# Designing a nanobody against a Bacillales acyl carrier protein

The target, an acyl carrier protein from Bacillales: MNNQEIYKLLRDKLVELRYLNPDEILNETDNLLDLGLDSMGLITIIIEMEAETGIEVPDSELVLDNFSTISAFQDYFLRND

The starting nanobody (VHH): EVQLAESGGGLVEPGGSLRLSCAASGRTISGLFMGWGRQAPGKQRELVATITPEGRAFYVDSVKGRFTISRDNAKNTVYLQMNSLKPEDTAVYYCNAYERVGRLLELLSWGQGTQVTVSS

Computed backbone of the complex, before any changes:
Amino acid sequence: MNNQEIYKLLRDKLVELRYLNPDEILNETDNLLDLGLDSMGLITIIIEMEAETGIEVPDSELVLDNFSTISAFQDYFLRND
Amino acid sequence: EVQLAESGGGLVEPGGSLRLSCAASGRTISGLFMGWGRQAPGKQRELVATITPEGRAFYVDSVKGRFTISRDNAKNTVYLQMNSLKPEDTAVYYCNAYERVGRLLELLSWGQGTQVTVSS
Repeated sequence: MNNQEIYKLLRDKLVELRYLNPDEILNETDNLLDLGLDSMGLITIIIEMEAETGIEVPDSELVLDNFSTISAFQDYFLRND
Repeated sequence: EVQLAESGGGLVEPGGSLRLSCAASGRTISGLFMGWGRQAPGKQRELVATITPEGRAFYVDSVKGRFTISRDNAKNTVYLQMNSLKPEDTAVYYCNAYERVGRLLELLSWGQGTQVTVSS
């Protein structure tokens, strides 16, 4: 799985959950919390991304503040190649 | 409906420790996401930690490595072990419960809160 696939997975979930309109521009460095995502919503997305990718975020790195951008998700979910 | 009752707050010196307890009643917590939030004077309530039904813990950066959330489903109770306390940890600490509904987490309730004061 590559950066573009992670981007698409995240974007699709944000649209599905109504945090993002299908035609909105979302840059990989944009702060996801600015979309109205709260901490519990972020936890939900982390868990779903682990299920979709089969890659588990290590407990030592499971800090909510580190998952505020698409780039952060790409970093964690592409480290096990 | 779930009712949550916190205990264990108090006054402690910087560097000290406290253990908070959250006793749940009305329904079992075994399928719920349980957690702790805190609210300092003049600030909004913020999430501190959440533990999944399976026992996996999520923390905010400011408490990671110092606080440990745990659950005891047999006692219907959640704990927050707070070590290396700092003055900025001073707040009312609230227990919370969420239910997973489809792909979202929905709030069931908050407790009444327990005061934690870290001061020399």

The site centers on the target helix bearing M40, I43 and I47, with E48 and E50 adding negative charge. On one side runs the stretch from E56 to D65, and on the other lie K13, E16 and L17. The nanobody's CDR2 faces that stretch and the helix, while CDR3 reaches from M40 toward E16. Residues are numbered sequentially along each chain, not by an antibody scheme.

All structures and binding changes here come from computation, and none has been checked by experiment. Each step is compared with the template, the best design up to that point.

## The CDR2 strand and the CDR3 tip

Y59R, in the nanobody's CDR2, is predicted to strengthen binding greatly. Y59 makes a backbone-to-backbone hydrogen bond with target L64. R59 keeps it, pairs with the backbone of L62 as well, hydrogen-bonds to the backbones of D59 and L62, and rests against V63. Arginine's long, donor-rich side chain probably suits these exposed carbonyls. Although binder T50 loses target M40 and binder K64 loses its bond to D59, this design becomes the template.

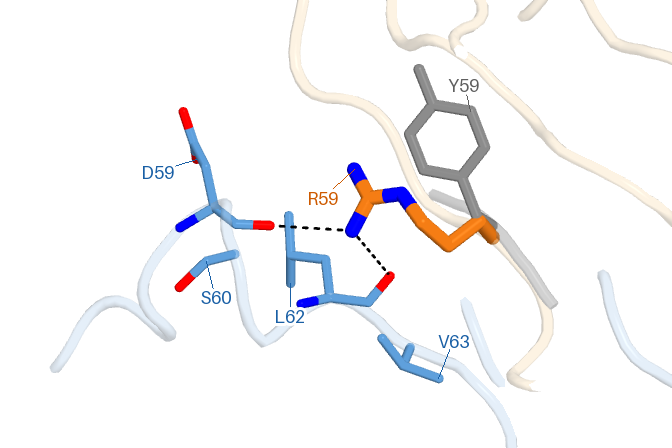
Y59R beside target D59, S60, L62 and V63, with the old side chain gray, the new one orange and the target's residues blue. The close-ups each come from a single predicted structure, whose polar contacts are dashed; the text counts only contacts that most of the models share.

R103S, in CDR3, leaves predicted binding about the same. R103 forms salt bridges with target E16 and E48 but sits near the like charge of K13. Serine trades all this for a hydrogen bond to K13, and binder L104 settles against L17. The gains and losses may simply cancel, and the template keeps R103.

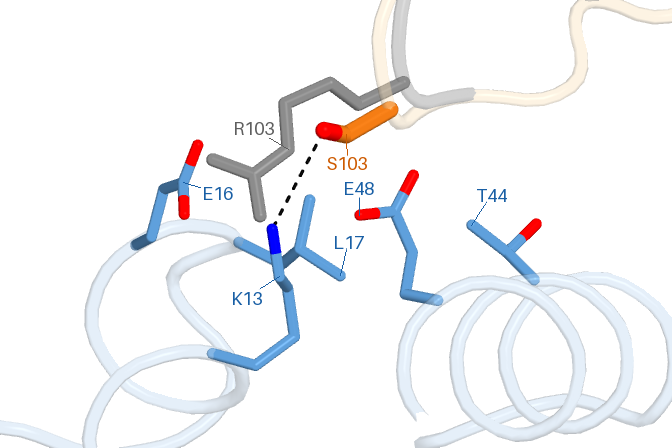
R103S with target K13, E16, L17, T44 and E48.

A57I is predicted to weaken binding and is dropped. Alanine only grazes target D59 and L62, and isoleucine only L62. The losses appear at its neighbors: binder R56 leaves L62, and R59 gives up both V63 and its side-chain bond to the L62 backbone. A β-branched residue here may nudge the strand out of position.

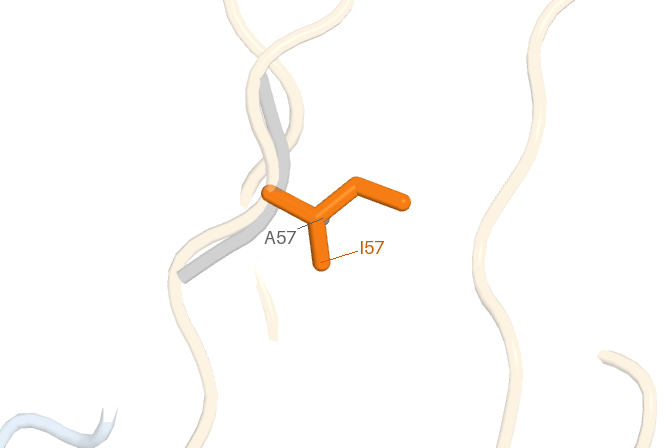
A57I, with no target residue near enough to be drawn.

## Around the central helix

With T50A in CDR2, predicted binding is essentially unchanged. Threonine lies against target I43, whereas alanine just brushes I43 and M40. Framework L47 picks up M40, and binder R56 loses L62. The threonine contact seems dispensable, but with nothing gained overall, T50 stays.

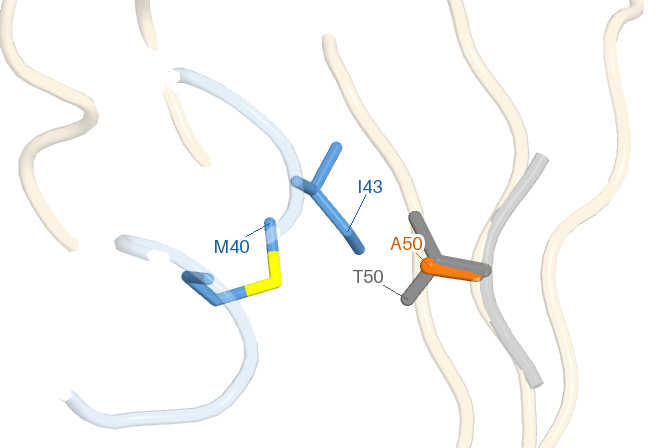
T50A next to target M40 and I43.

R100K in CDR3 also makes little predicted difference. Arginine forms a salt bridge with target E48, while lysine finds no lasting partner, so that bridge probably contributes little. The template is unchanged.

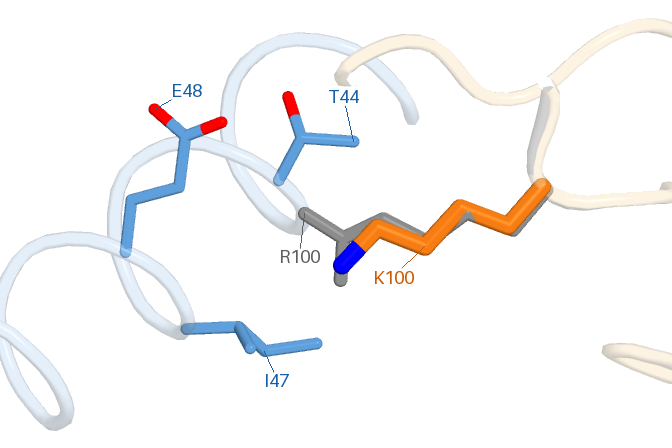
R100K near target T44, I47 and E48.

F58L is predicted to weaken binding sharply. This CDR2 phenylalanine nestles among target I43, I46, I47, L62 and L64, and with leucine the complex cannot be modelled reliably. Leucine is hydrophobic too, so the likely problem is that it lacks the ring's reach and flat surface. F58 is retained.

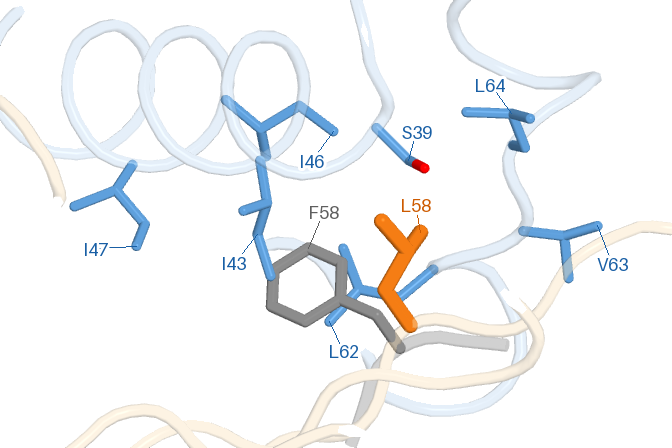
F58L among target I43, I46, I47, L62 and L64.

The combination F33I/Y98F/R103K/L105W is expected to weaken binding greatly and is discarded. In the template, F33 of CDR1 covers target I47, Y98 and L105 of CDR3 meet M40, and R103 bridges to E16 and E48. The variant has no dependable binding mode. Reshaping several hydrophobic contacts may spoil the fit, but no single substitution can be blamed.

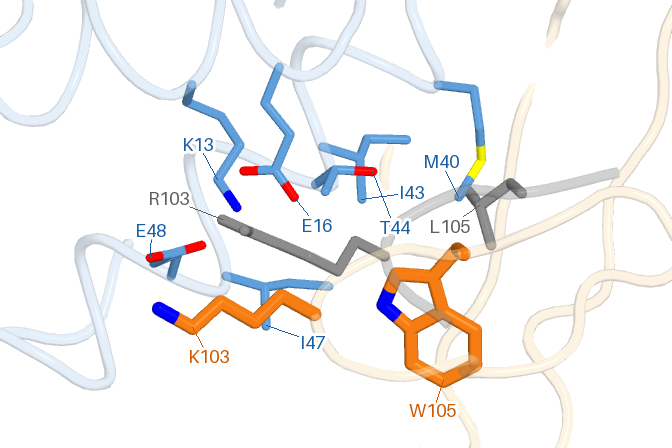
R103K and L105W with target K13, E16, M40, T44 and E48.

For F58L/R59Y/R100Y/R103S, the prediction is again much weaker binding, with no convincing placement on the target. It removes the ring from the I43 pocket, the arginine along L62 and the CDR3 salt bridges. F58L and tyrosine at 59 have each already proved unfavorable in the models, so this rejected step says little about 100 or 103.

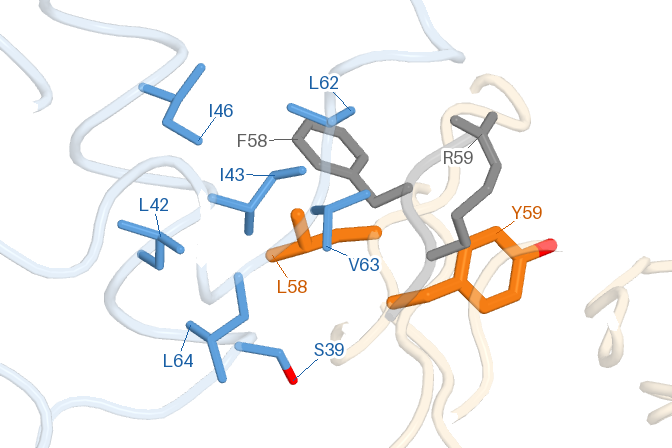
F58L and R59Y near target I43, I46, L62, V63 and L64.

## The acidic edge and the hydrophobic face

R56V/A57V/R59Y/L105I is predicted to weaken binding severely and is set aside. In the template, binder R56 forms salt bridges with target E50 and D59 and hydrogen-bonds to the V57 backbone. A valine side chain can do neither. The variant also gives up R59, branches position 57 and alters the L105 contact with M40. Its position on the target is uncertain, and the causes cannot be separated.

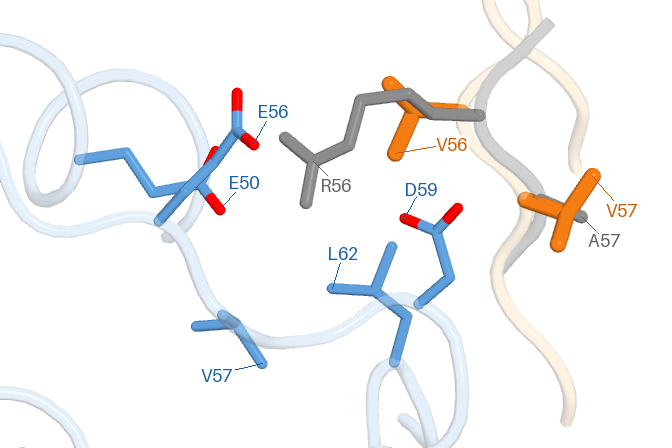
R56V and A57V, overlaid on the earlier design's pose, with target E50, E56, V57, D59 and L62.

A large predicted loss of binding follows F33L/T50I/L104R/L105I. In the template these binder residues meet target I47, I43, L17 (lightly) and M40, respectively. No trustworthy complex emerges. Altered packing along the helix or the new charge near L17 could be responsible, and the template stands.

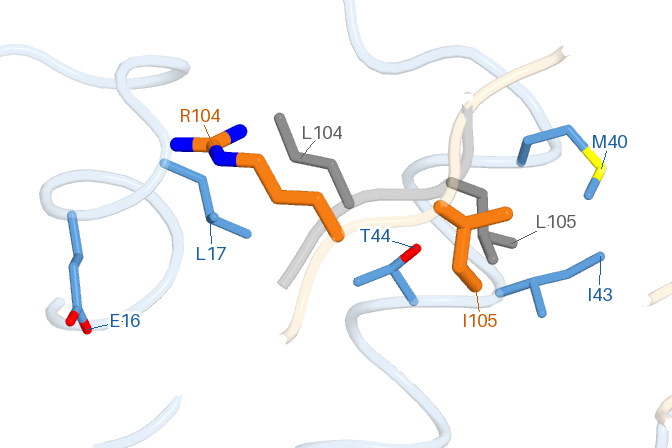
L105I and L104R, superimposed on the earlier pose, with target E16, L17, M40, I43 and T44.

F33L/T50S/Y98G/L105V is likewise predicted to weaken binding greatly and is not kept. Every substitution shrinks a side chain touching target I47, I43 or M40, with glycine removing the Y98 ring entirely. Lost hydrophobic coverage is a plausible cause, though the modelled arrangement is too uncertain to show it.

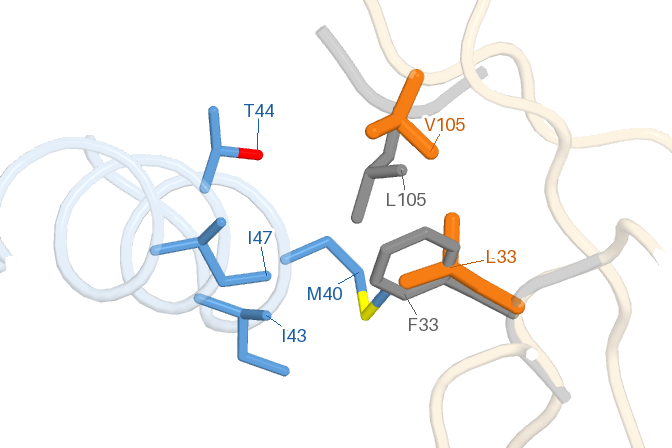
L105V and F33L, placed on the earlier pose, with target M40, I43, T44 and I47.

F58W is predicted to weaken binding drastically, and no reliable complex is found. Tryptophan keeps an aromatic surface but may be too wide for the space among target I43, I46, I47, L62 and L64. Together with F58L, this suggests a pocket that selects for shape, and phenylalanine stays.

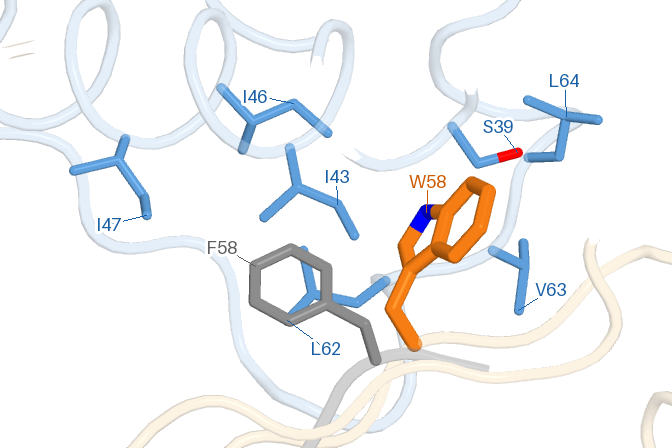
F58W among target I43, I46, I47, L62 and L64.

## The charged rims and the CDR3 contacts

G55D/A57R/R103D/L104T is predicted to strengthen binding. Binder D103 forms a salt bridge with target K13, where arginine faced a like charge, though it now sits near the like charges of E16 and E48. T104 grazes T44 instead of L17. In CDR2, D55 lightly touches target D59, which glycine did not, and R57 skims D59 and L62 as alanine did. Binder R56 gains a salt bridge with E56. Better charge pairing may explain the gain, but no substitution is isolated. All four enter the template.

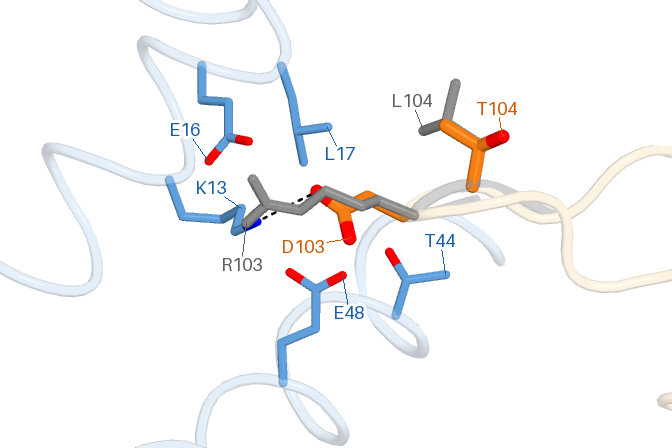
R103D and L104T with target K13, E16, L17, T44 and E48.

On this template, R100Y has no clear effect on predicted binding. Tyrosine exchanges the E48 salt bridge for packing against target T44. Binder D103 loses both its K13 bridge and its unfavorable closeness to E48, and R59 loses a bond to the L62 backbone. Position 100 again looks tolerant, and arginine remains.

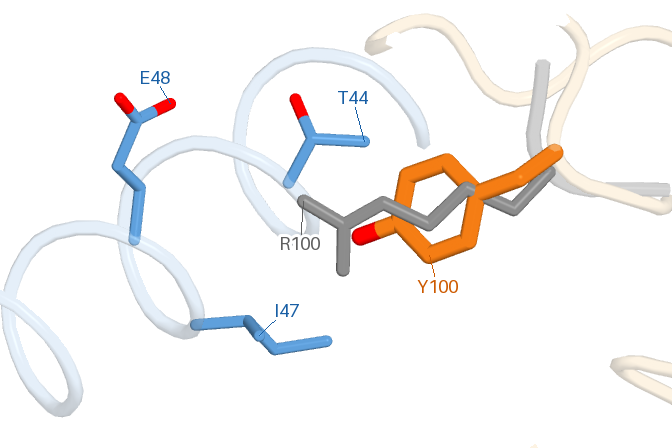
R100Y near target T44, I47 and E48.

T50M/R56Y/R57W/T104Q is expected to weaken binding greatly and is rejected. Tyrosine cannot replace the salt bridges from binder R56 to target E50, E56 and D59. Larger residues also arrive at 50, against I43, and at the lightly contacting 57 and 104. Lost charge or crowding could be at work, but there is no credible complex to inspect.

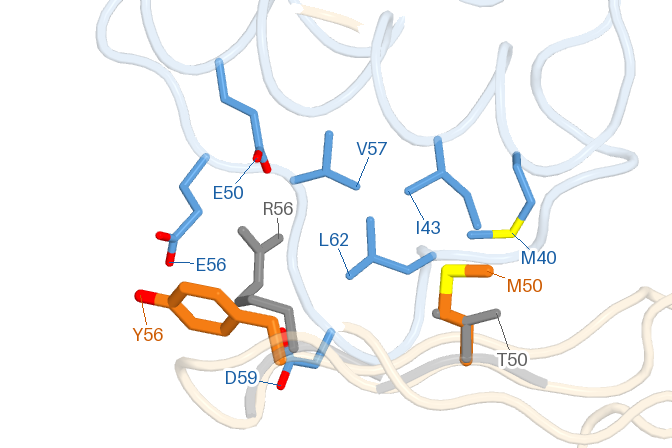
R56Y and T50M, overlaid on the earlier pose, with target M40, I43, E50, E56 and D59.

Binding is predicted to weaken sharply with F33Y/F58W/R59K/Y98N, which also lacks a dependable model and is dropped. It disturbs the rings against target I47 and M40 and replaces the arginine that bonds to the D59 and L62 backbones. F58W was very unfavorable alone and could account for the result, so lysine at 59 cannot be judged.

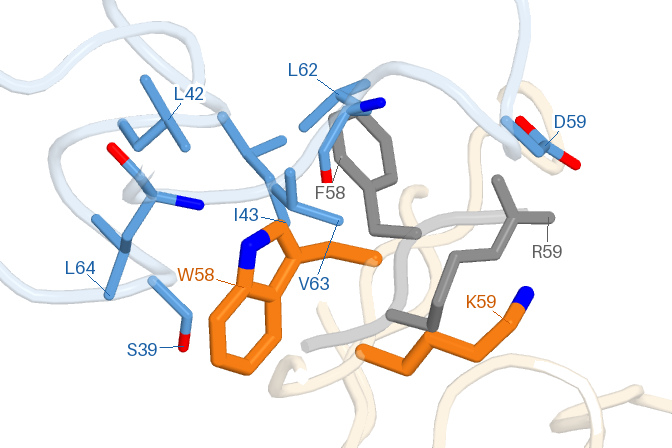
F58W and R59K near target I43, D59, L62, V63 and L64.

Y98I alone is predicted to weaken binding greatly. Isoleucine still touches target M40, and binder L105 even gains I43. Across the interface, R56 loses its E56 bridge and R59 a bond to the L62 backbone. These contacts do not fully explain so large a drop; the tyrosine may help hold CDR3 in shape. Y98 stays.

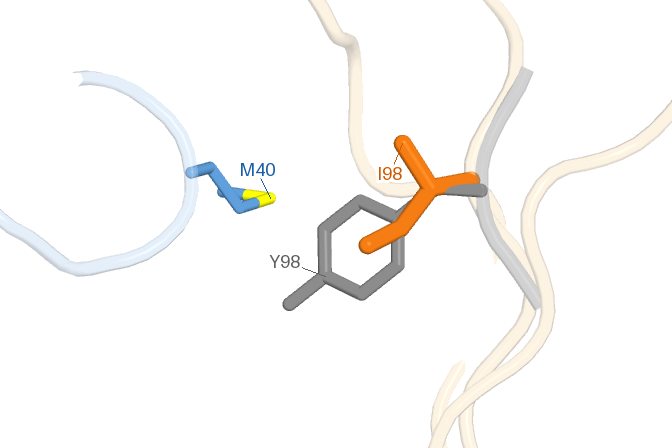
Y98I against target M40.

R57A/R59Y/D103S/T104V is also predicted to weaken binding by a wide margin and is not adopted. Y59 keeps backbone pairing with target L62 and L64 but lacks arginine's side-chain bonds and its V63 contact. S103 bonds to E48 instead of K13, while A57 and V104 only brush L62 and L17. Binder R56 loses its E56 bridge, though K64 regains its bond to D59. Losing R59 probably matters, given the first step, but the other substitutions may contribute.

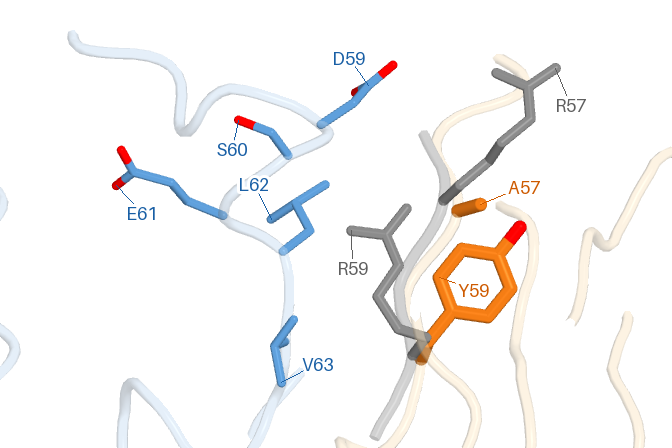
R59Y and R57A beside target D59, S60, E61, L62 and V63.

F58Y/R59S/Y98N/L105V is predicted to weaken binding greatly, leaving no well-defined complex. It puts a hydroxyl on the ring in the hydrophobic pocket, shortens the side chain reaching the D59 and L62 backbones, and trims Y98 and L105, which cover target M40. Any of these could matter, and none is carried forward.

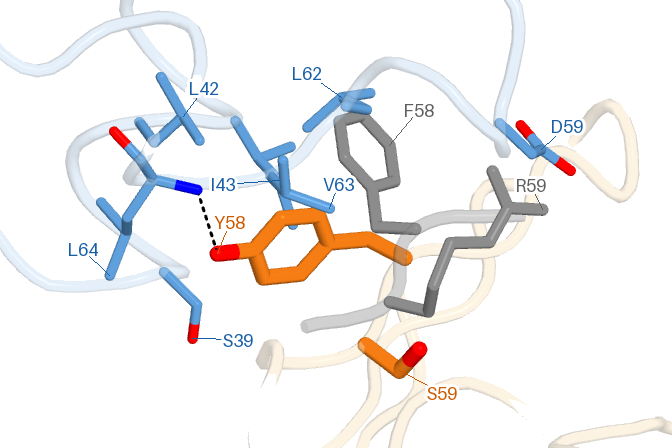
F58Y and R59S near target I43, D59, L62, V63 and L64.

## The whole interface

The best design overall carries G55D/A57R/Y59R/R103D/L104T. Its interface is modelled with confidence, and it is predicted to bind much more strongly than the starting nanobody.

Its sequence: EVQLAESGGGLVEPGGSLRLSCAASGRTISGLFMGWGRQAPGKQRELVATITPEDRRFRVDSVKGRFTISRDNAKNTVYLQMNSLKPEDTAVYYCNAYERVGDTLELLSWGQGTQVTVSS

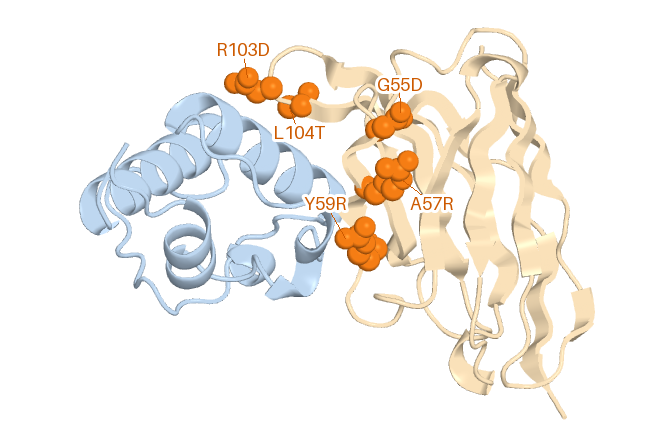
The final complex, with the target pale blue, the binder pale orange and side chains that differ from the start as orange spheres.

The predictions favor phenylalanine at binder position 58, filling the pocket of target I43, I46, I47, L62 and L64. Beside it they favor arginine at 59, bonding to the target's backbone, and across the helix, tyrosine at 98 against M40. Single substitutions support each of these choices.

R56 at the acidic edge, F33 on I47 and L105 on M40 and T44 also look worth keeping, although they were changed only in combinations. D55, R57, D103 and T104 are favored as a set. Position 50 tolerates alanine, and the CDR3 salt bridges at 100 and 103 appear replaceable. The models argue against leucine or tryptophan at 58, isoleucine at 57 or 98, a return to tyrosine at 59, and reshaping several hydrophobic contacts at once.